# Side-chain changes in a minibinder against a DUF3081 protein

The surface covered by the binder ran along one face of a target helix and across neighbouring strands and loops, mixing hydrophobic side chains with charged ones. The target was a DUF3081 domain-containing protein from Gammaproteobacteria, and the binder was a 70-residue minibinder. All structures and binding effects described here were computed, not measured.

Target sequence: MKNEIDSKFVLSVFEKMRQHGEKQEEKYVLGGLEAFTDFDGYTLFIEDALVKLRFGFHNQYDFEYAKEEHFEQFMKKMSAIDQNY

Starting binder: QHRKLTLENLTDAEFFLYQFIASYAEEEYREMGLSRAQQRRRLKREMRDYFGEVFPKETIDSLVDILYSQ

Folding the sequences together gives this model.
Amino acid sequence: MKNEIDSKFVLSVFEKMRQHGEKQEEKYVLGGLEAFTDFDGYTLFIEDALVKLRFGFHNQYDFEYAKEEHFEQFMKKMSAIDQNY
Amino acid sequence: QHRKLTLENLTDAEFFLYQFIASYAEEEYREMGLSRAQQRRRLKREMRDYFGEVFPKETIDSLVDILYSQ
Repeated sequence: MKNEIDSKFVLSVFEKMRQHGEKQEEKYVLGGLEAFTDFDGYTLFIEDALVKLRFGFHNQYDFEYAKEEHFEQFMKKMSAIDQNY
Repeated sequence: QHRKLTLENLTDAEFFLYQFIASYAEEEYREMGLSRAQQRRRLKREMRDYFGEVFPKETIDSLVDILYSQ
């Protein structure tokens, strides 16, 4: 596929969080991550305390984090959900 | 868990997938000269191939059907 992170991977994690996570108001909580959508549903958000992923269709995404270590831990959490659920 | 899907009862993930499918079809099929029936069949095949590991193929088919049954 086109890059390291894509719609299939993000949607896999998101759907598993919806199916297996705890719903808290407008978000799903699982594996140290929180997931939710924007007001109109066109953007997925997955985040922990230190890293925020914003993902839109057409494989648009943006990561917000201060340190590479934070990003690496975040990606491990994403992968763990994808692999273990 | 075999609910009938409508635009009013989609989960957040299903709604995002629906919007992805709609956008993909508009962009990819605009200039191909396919009939709507041909587009529906091809889109089902392509989306099952890509997303079938994440969503049930029945869900994917239903979302395509919603798109093409308007």

Each trial changed the parent, the best binder up to that point, and was compared with it.

## Trial 1: Phe51→Trp and Glu53→Phe

In binder helix 2, Phe51 lay against target Ser7 and Leu11, and Glu53 formed a salt bridge with target Lys8. Status of the pair: predicted affinity fell far below the parent's. The variant could not be placed reliably. A lost charge pair, crowding by the larger indole, or both may have been responsible.

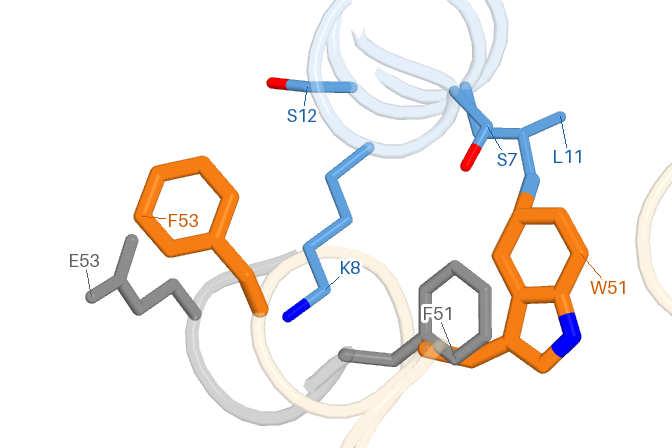
Phe51→Trp and Glu53→Phe, with old side chains gray, new ones orange, and target Ser7, Lys8, Leu11 and Ser12 blue. In every panel, a dashed line is a polar contact in that particular model; the description keeps to bonds found in a majority of the models.

## Trial 2: Phe55→Ile

Phe55, in a binder loop, rested on target Leu11 and Glu15. Note on this change: predicted binding went down. No dependable bound structure emerged. The shorter, branched isoleucine probably could not cover the target helix as the flat ring had.

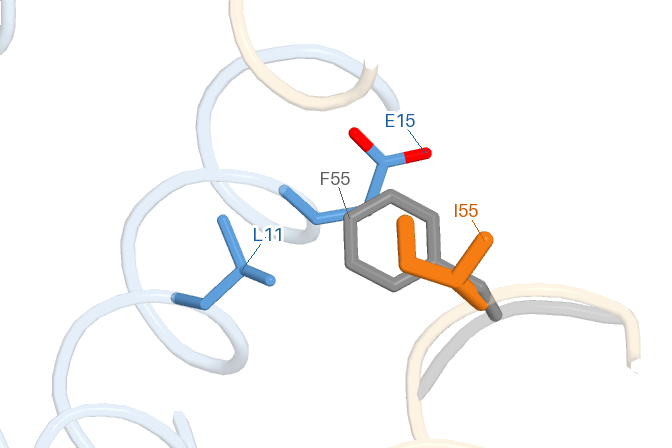
Binder Phe55→Ile beside target Leu11 and Glu15.

## Trial 3: Phe15→Lys and Val54→Gln

Binder Phe15, in helix 1, touched target Gly41, while Val54, in helix 2, touched target Ser12. The variant's predicted affinity came out far behind the parent's. Its placement was uncertain. Both changes replaced hydrophobic side chains with flexible polar ones, which may have been costlier to bury, but their effects were not separated.

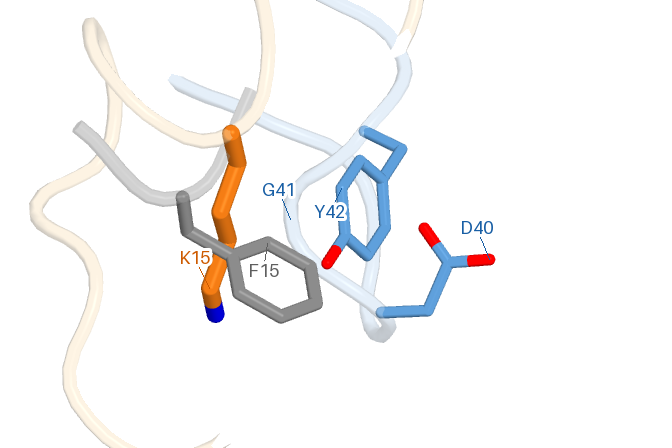
Phe15→Lys near target Asp40, Gly41 and Tyr42.

## Trial 4: Asp12→Ser

Asp12, early in binder helix 1, hydrogen-bonded to target Tyr28 and contacted target Phe14 and Thr37. Status of Asp12→Ser: computed affinity diminished versus the parent. The new contacts could not be established. Serine is shorter and uncharged, so it was probably a poorer partner for the tyrosine hydroxyl.

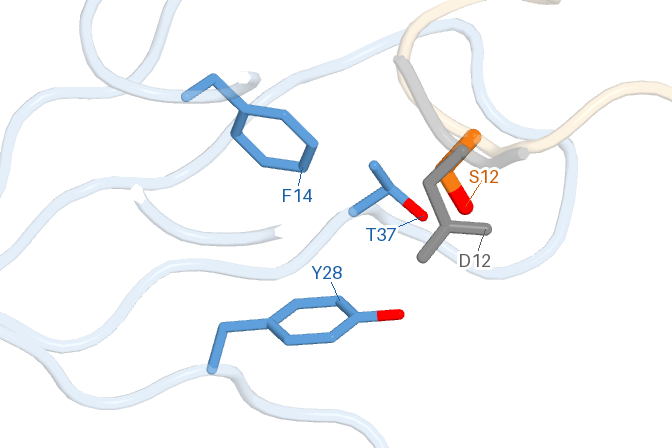
Asp12→Ser with target Phe14, Tyr28 and Thr37.

## Trial 5: Ser23→His and Phe55→Tyr

Ser23, in binder helix 1, touched target Phe57 and hydrogen-bonded to target His58. Binder Phe55 covered target Leu11 and Glu15. Note on the pair: modelled binding went down. The complex was too uncertain to interpret. Histidine may have disturbed the hydrogen bond, or the added tyrosine hydroxyl may have lacked a partner.

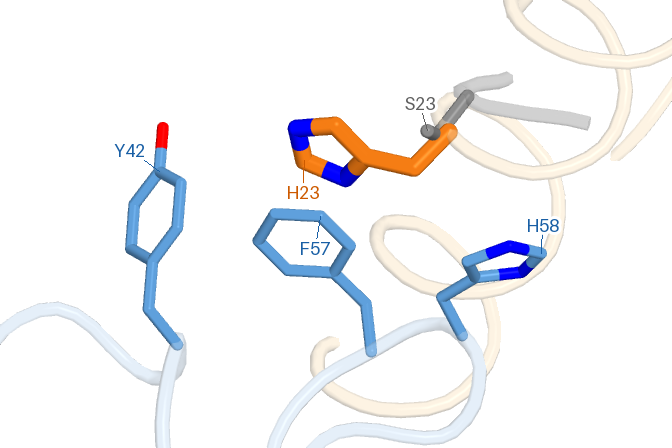
Ser23→His near target Tyr42, Phe57 and His58.

## Trial 6: Phe16→Trp and Glu27→Gly

In binder helix 1, Phe16 sat among target Leu11, Tyr42, Leu44, Gly56 and Phe57, and Glu27 hydrogen-bonded to target His58. Set against the parent, this variant came out behind in predicted affinity. No binding arrangement was well supported. Tryptophan may have overfilled the pocket, while glycine removed a hydrogen-bonding group and could have loosened the helix.

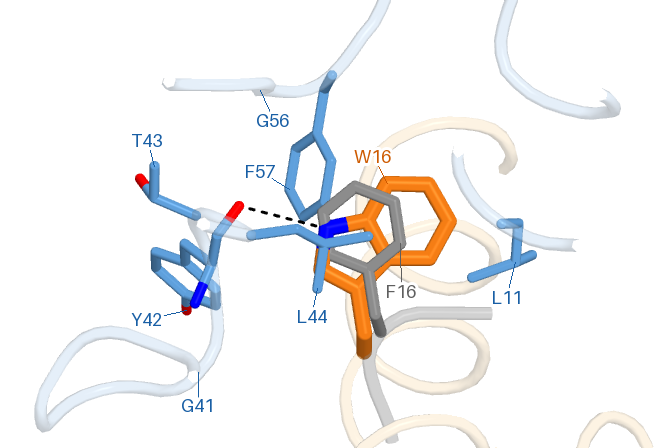
Phe16→Trp among target residues including Leu11, Tyr42, Leu44 and Phe57.

## Trial 7: Phe15→Arg and Ser23→Glu

Binder Phe15 met the target at loop residue Gly41, and binder Ser23 met it at Phe57 and His58. Status of the pair: predicted affinity improved over the parent, and both changes were carried forward.

Arg15 only grazed target Phe39, Asp40 and Gly41. Glu23 lay against target Phe57 and His58 and kept the hydrogen bond to the histidine. Arginine's charge may have suited the nearby aspartate, and glutamate's reach may have helped packing, but neither could be credited alone.

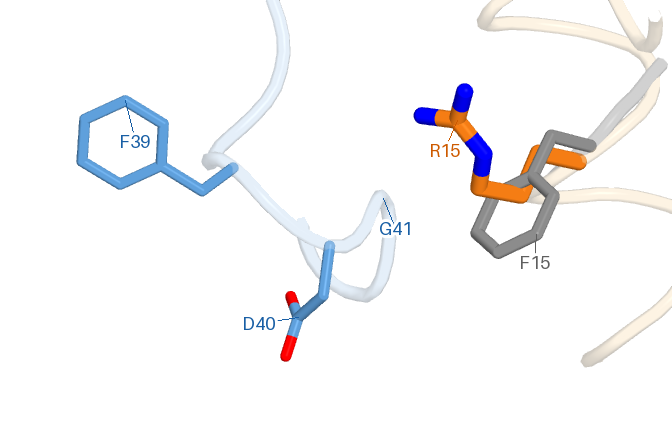
Phe15→Arg beside target Phe39, Asp40 and Gly41.

## Trial 8: Gln19→Thr and Glu27→Tyr

In the new parent's helix 1, Gln19 hydrogen-bonded to the backbone of target Asp40 and touched target Tyr42 and Phe57. Binder Glu27 touched and hydrogen-bonded to target His58. Note on these changes: expected binding went down.

Thr19 and Tyr27 kept the packing but made neither hydrogen bond, and binder Phe16 lost contact with target Phe57. The missing polar interactions were a likely cause.

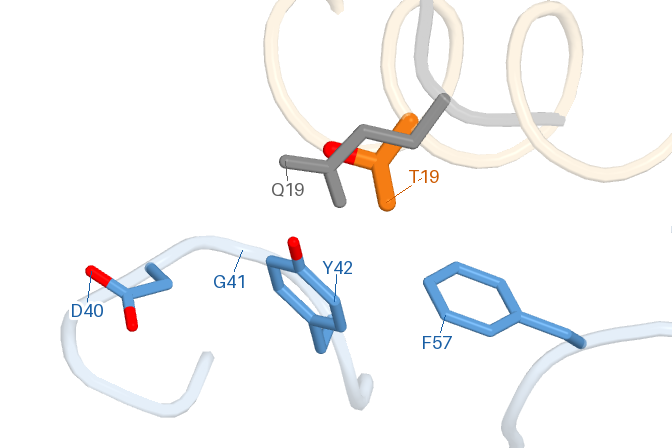
Gln19→Thr with target Asp40, Gly41, Tyr42 and Phe57.

## Trial 9: Leu17→Ser

Leu17, in binder helix 1, made only glancing contact with target Leu11. The variant's computed affinity came out far behind the parent's. It had no reliable position on the target. So slight a contact did not explain the loss; leucine may instead have supported the binder's own hydrophobic packing, which a small polar residue would do poorly.

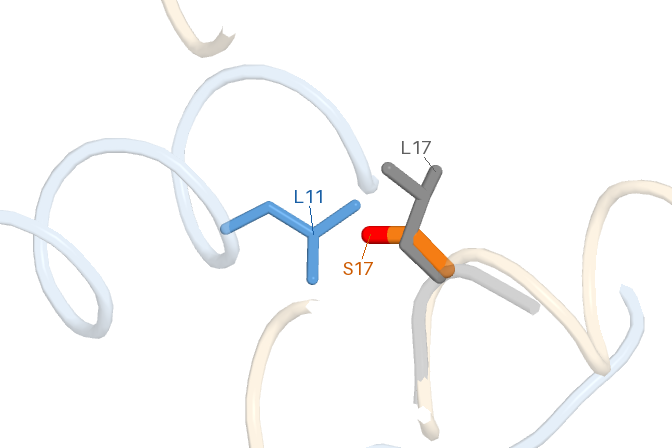
Leu17→Ser near target Leu11.

## Trial 10: Arg15→His

Binder Arg15 brushed the target loop at Phe39, Asp40 and Gly41. Status of Arg15→His: predicted affinity diminished versus the parent.

His15 hydrogen-bonded to the backbone of target Asp40 and rested against target Gly41, so the contacts did not explain the decline. Histidine is mostly neutral, and attraction to the aspartate may have been lost. Charge was no guarantee, however, since lysine here had fared badly alongside Val54→Gln.

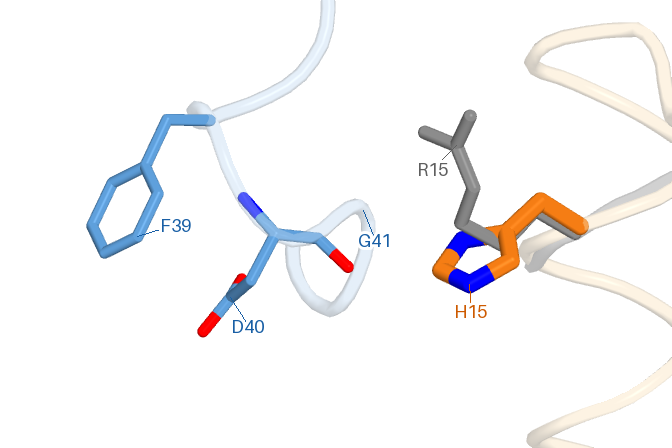
Arg15→His beside target Phe39, Asp40 and Gly41.

## Trial 11: Thr11→Asp and Gln19→Leu

Thr11, in a binder loop, touched target Arg18. Binder Gln19 bonded to the target's Asp40 backbone while lying against its Tyr42 and Phe57. Note on the pair: modelled binding dropped sharply.

Asp11 formed a salt bridge with target Arg18 but approached the like charge of target Glu15. Leu19 retained only the Tyr42 contact. Binder Phe16 and Phe51 parted from target Phe57 and Ser7, respectively, and binder Glu27 lost its hydrogen bond to target His58. Repulsion and these losses plausibly outweighed the salt bridge.

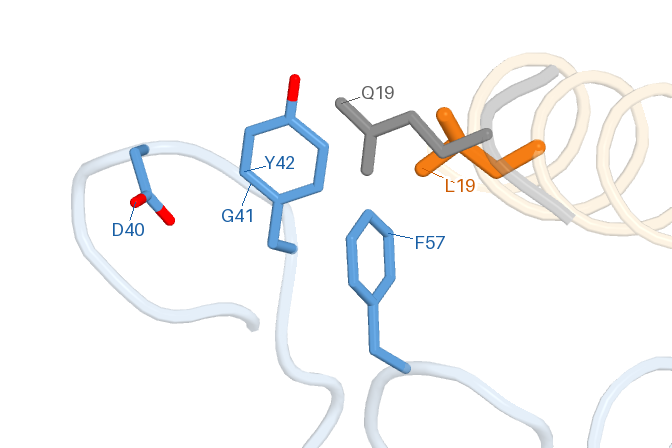
Gln19→Leu with target Asp40, Gly41, Tyr42 and Phe57.

## Trial 12: Phe16→Asp and Tyr50→Ala

Binder Phe16 occupied the target pocket around Leu11, Tyr42, Leu44 and Phe57, and Tyr50, in binder helix 2, lay along target Lys8. Against the parent, predicted affinity came out far behind. No trustworthy complex was obtained. Burying a carboxylate among hydrophobic residues was probably costly, and removing the tyrosine ring may have added to the loss.

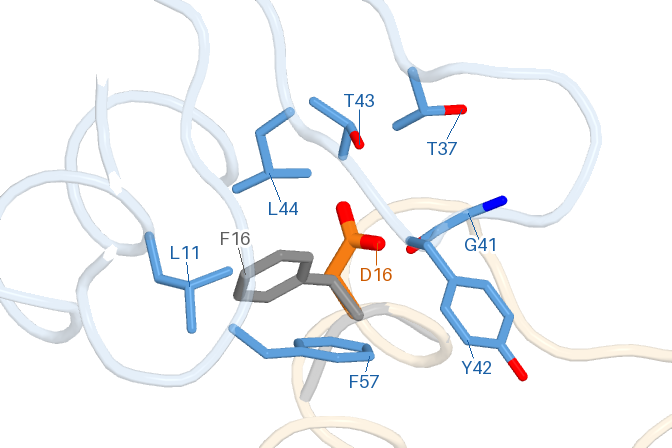
Phe16→Asp, overlaid on the parent's pose, among target residues including Leu11, Tyr42, Leu44 and Phe57.

## Trial 13: Gln19→Asn

The amide of binder Gln19 reached the target backbone at Asp40, with the side chain against target Tyr42 and Phe57. Status of Gln19→Asn: predicted affinity improved greatly, and the variant became the parent.

Asn19 hydrogen-bonded to the backbone of target Gly41 as well as Asp40 and kept the aromatic contacts. Binder Arg15 settled against target Asp40, while binder Glu27 lost its packing against target His58. Being one methylene shorter, asparagine probably aligned its amide better with the loop and had less flexibility to lose.

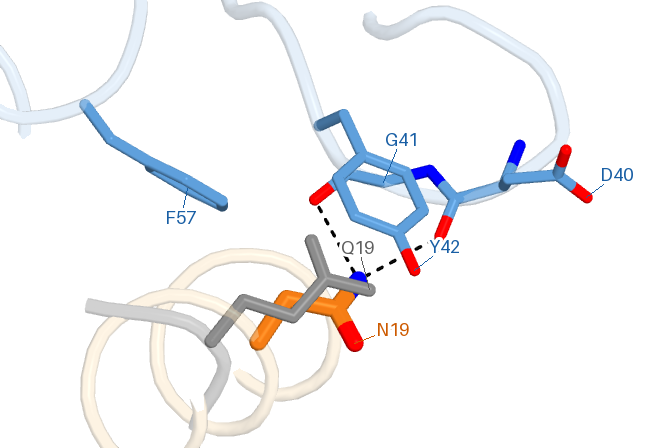
Gln19→Asn with target Asp40, Gly41, Tyr42 and Phe57.

## Trial 14: Arg15→Ile and Glu23→Tyr

In this parent, Arg15 contacted target Asp40 and Gly41, and Glu23 contacted target Phe57. Note on the pair: computed binding went down.

Ile15 only skimmed the loop. Tyr23 touched target Phe57 and His58, and binder Phe16 gained contact with target Phe55, but binder Glu27 lost its hydrogen bond to target His58. The added packing apparently did not repay the loss of that bond or of the arginine.

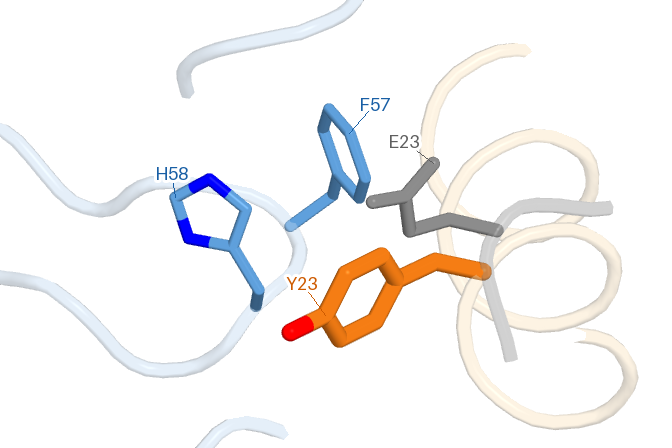
Glu23→Tyr beside target Phe57 and His58.

## Trial 15: Phe20→Val and Phe55→Asn

Phe20, in binder helix 1, spanned target Ser7 and Phe57, and binder Phe55 lay over target Leu11 and Glu15. The variant's expected affinity came out far behind the parent's. Its bound position remained unresolved. Each change removed a ring from the interface, so reduced hydrophobic coverage was a likely reason.

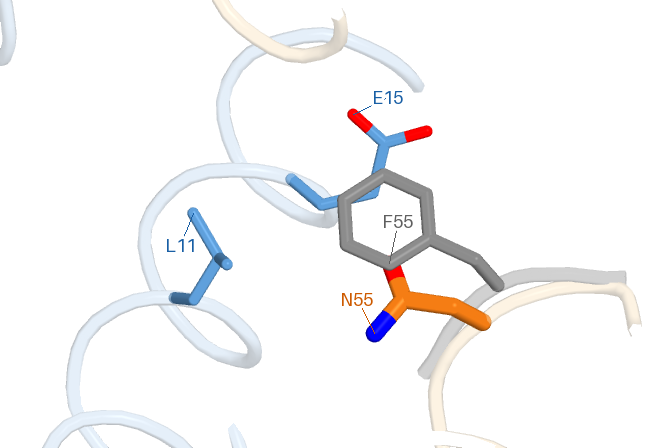
Binder Phe55→Asn, overlaid on the parent's pose, near target Leu11 and Glu15.

## Trial 16: Phe20→Ile

Here binder Phe20, between target Ser7 and Phe57, was changed alone. Status of Phe20→Ile: predicted affinity diminished greatly versus the parent.

Ile20 still touched target Phe57 but no longer reached Ser7. Packing was also lost between binder Arg15 and target Asp40, and between binder Glu53 and target Lys8. The site seemed to need the ring's length and shape as well as its hydrophobicity.

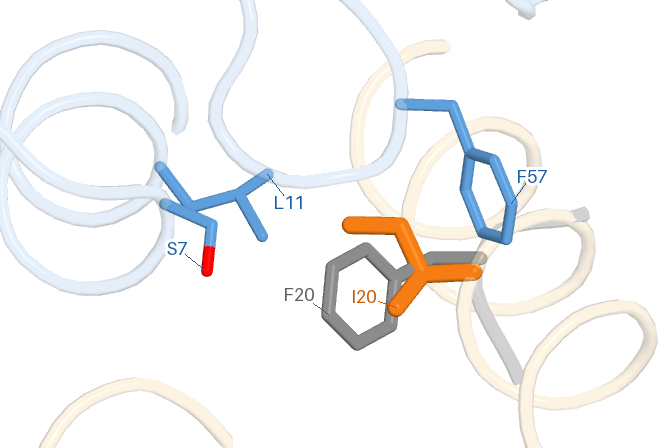
Phe20→Ile with target Ser7, Leu11 and Phe57.

## Trial 17: Ala13→Ser and Leu17→Phe

In binder helix 1, Ala13 sat against target Phe14 and Glu15, and Leu17 now rested on target Leu11. Note on the pair: predicted binding went up, and both changes were kept.

Ser13 hydrogen-bonded to target Glu15 and gave up the Phe14 contact. Phe17 scarcely reached target Leu11, though binder Val54 gained contact with it. Binder Arg15 and Glu53 lost packing against target Asp40 and Lys8, respectively. The new hydrogen bond or better packing within the binder could have supplied the gain; neither change was tested alone.

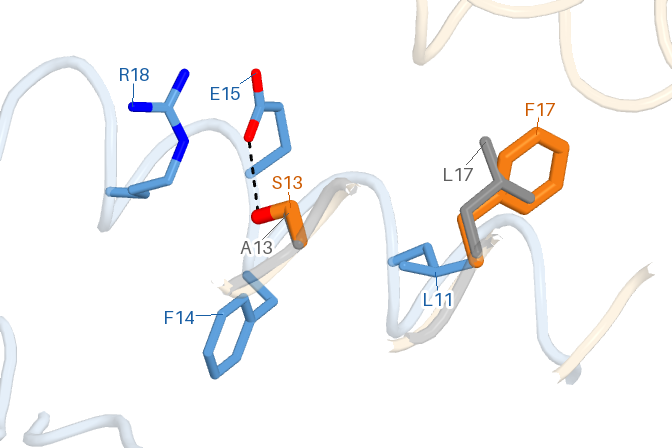
Ala13→Ser and Leu17→Phe with target Leu11, Phe14, Glu15 and Arg18.

## The resulting design

The trial 17 variant was the best overall, with predicted binding far above that of the start. It carried Ala13→Ser, Phe15→Arg, Leu17→Phe, Gln19→Asn and Ser23→Glu, and its interface was modelled with confidence.

Final binder: QHRKLTLENLTDSERFFYNFIAEYAEEEYREMGLSRAQQRRRLKREMRDYFGEVFPKETIDSLVDILYSQ

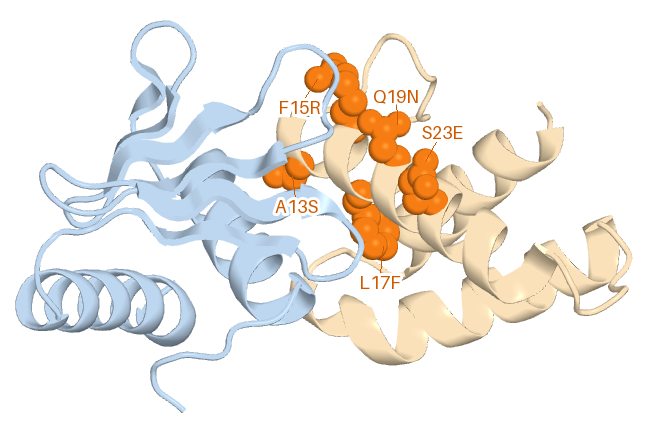
The final complex, with the target pale blue, the binder pale orange and side chains that differ from the start as orange spheres.

## What this target wants from a binder

The predictions favored an aromatic centre: binder Phe16 in the pocket lined by target Leu11, Tyr42, Leu44 and Phe57, binder Phe20 between target Ser7 and Phe57, and binder Phe51 and Phe55 over target Leu11. Single changes supported the rings at positions 20 and 55, whereas the evidence at 16 and 51 came from pairs. Binder position 17 suited a large hydrophobic residue despite little contact with the target.

Around that centre, they favored polar groups of the right reach, most clearly binder Asn19 for the backbone of target Asp40 and Gly41. Binder Asp12 did better than serine beside target Tyr28, and Arg15 better than histidine near target Asp40. Binder Ser13, facing target Glu15, and Glu23, facing target Phe57, were supported only as members of pairs.

The predictions disfavored trading interface rings for branched or polar side chains, and putting serine at position 17. Pairs of changes that enlarged Phe16 or Phe51, removed the amide at position 19, or replaced the glutamates facing target Lys8 and His58 also lost ground. A new hydrogen bond or salt bridge did not by itself ensure stronger predicted binding.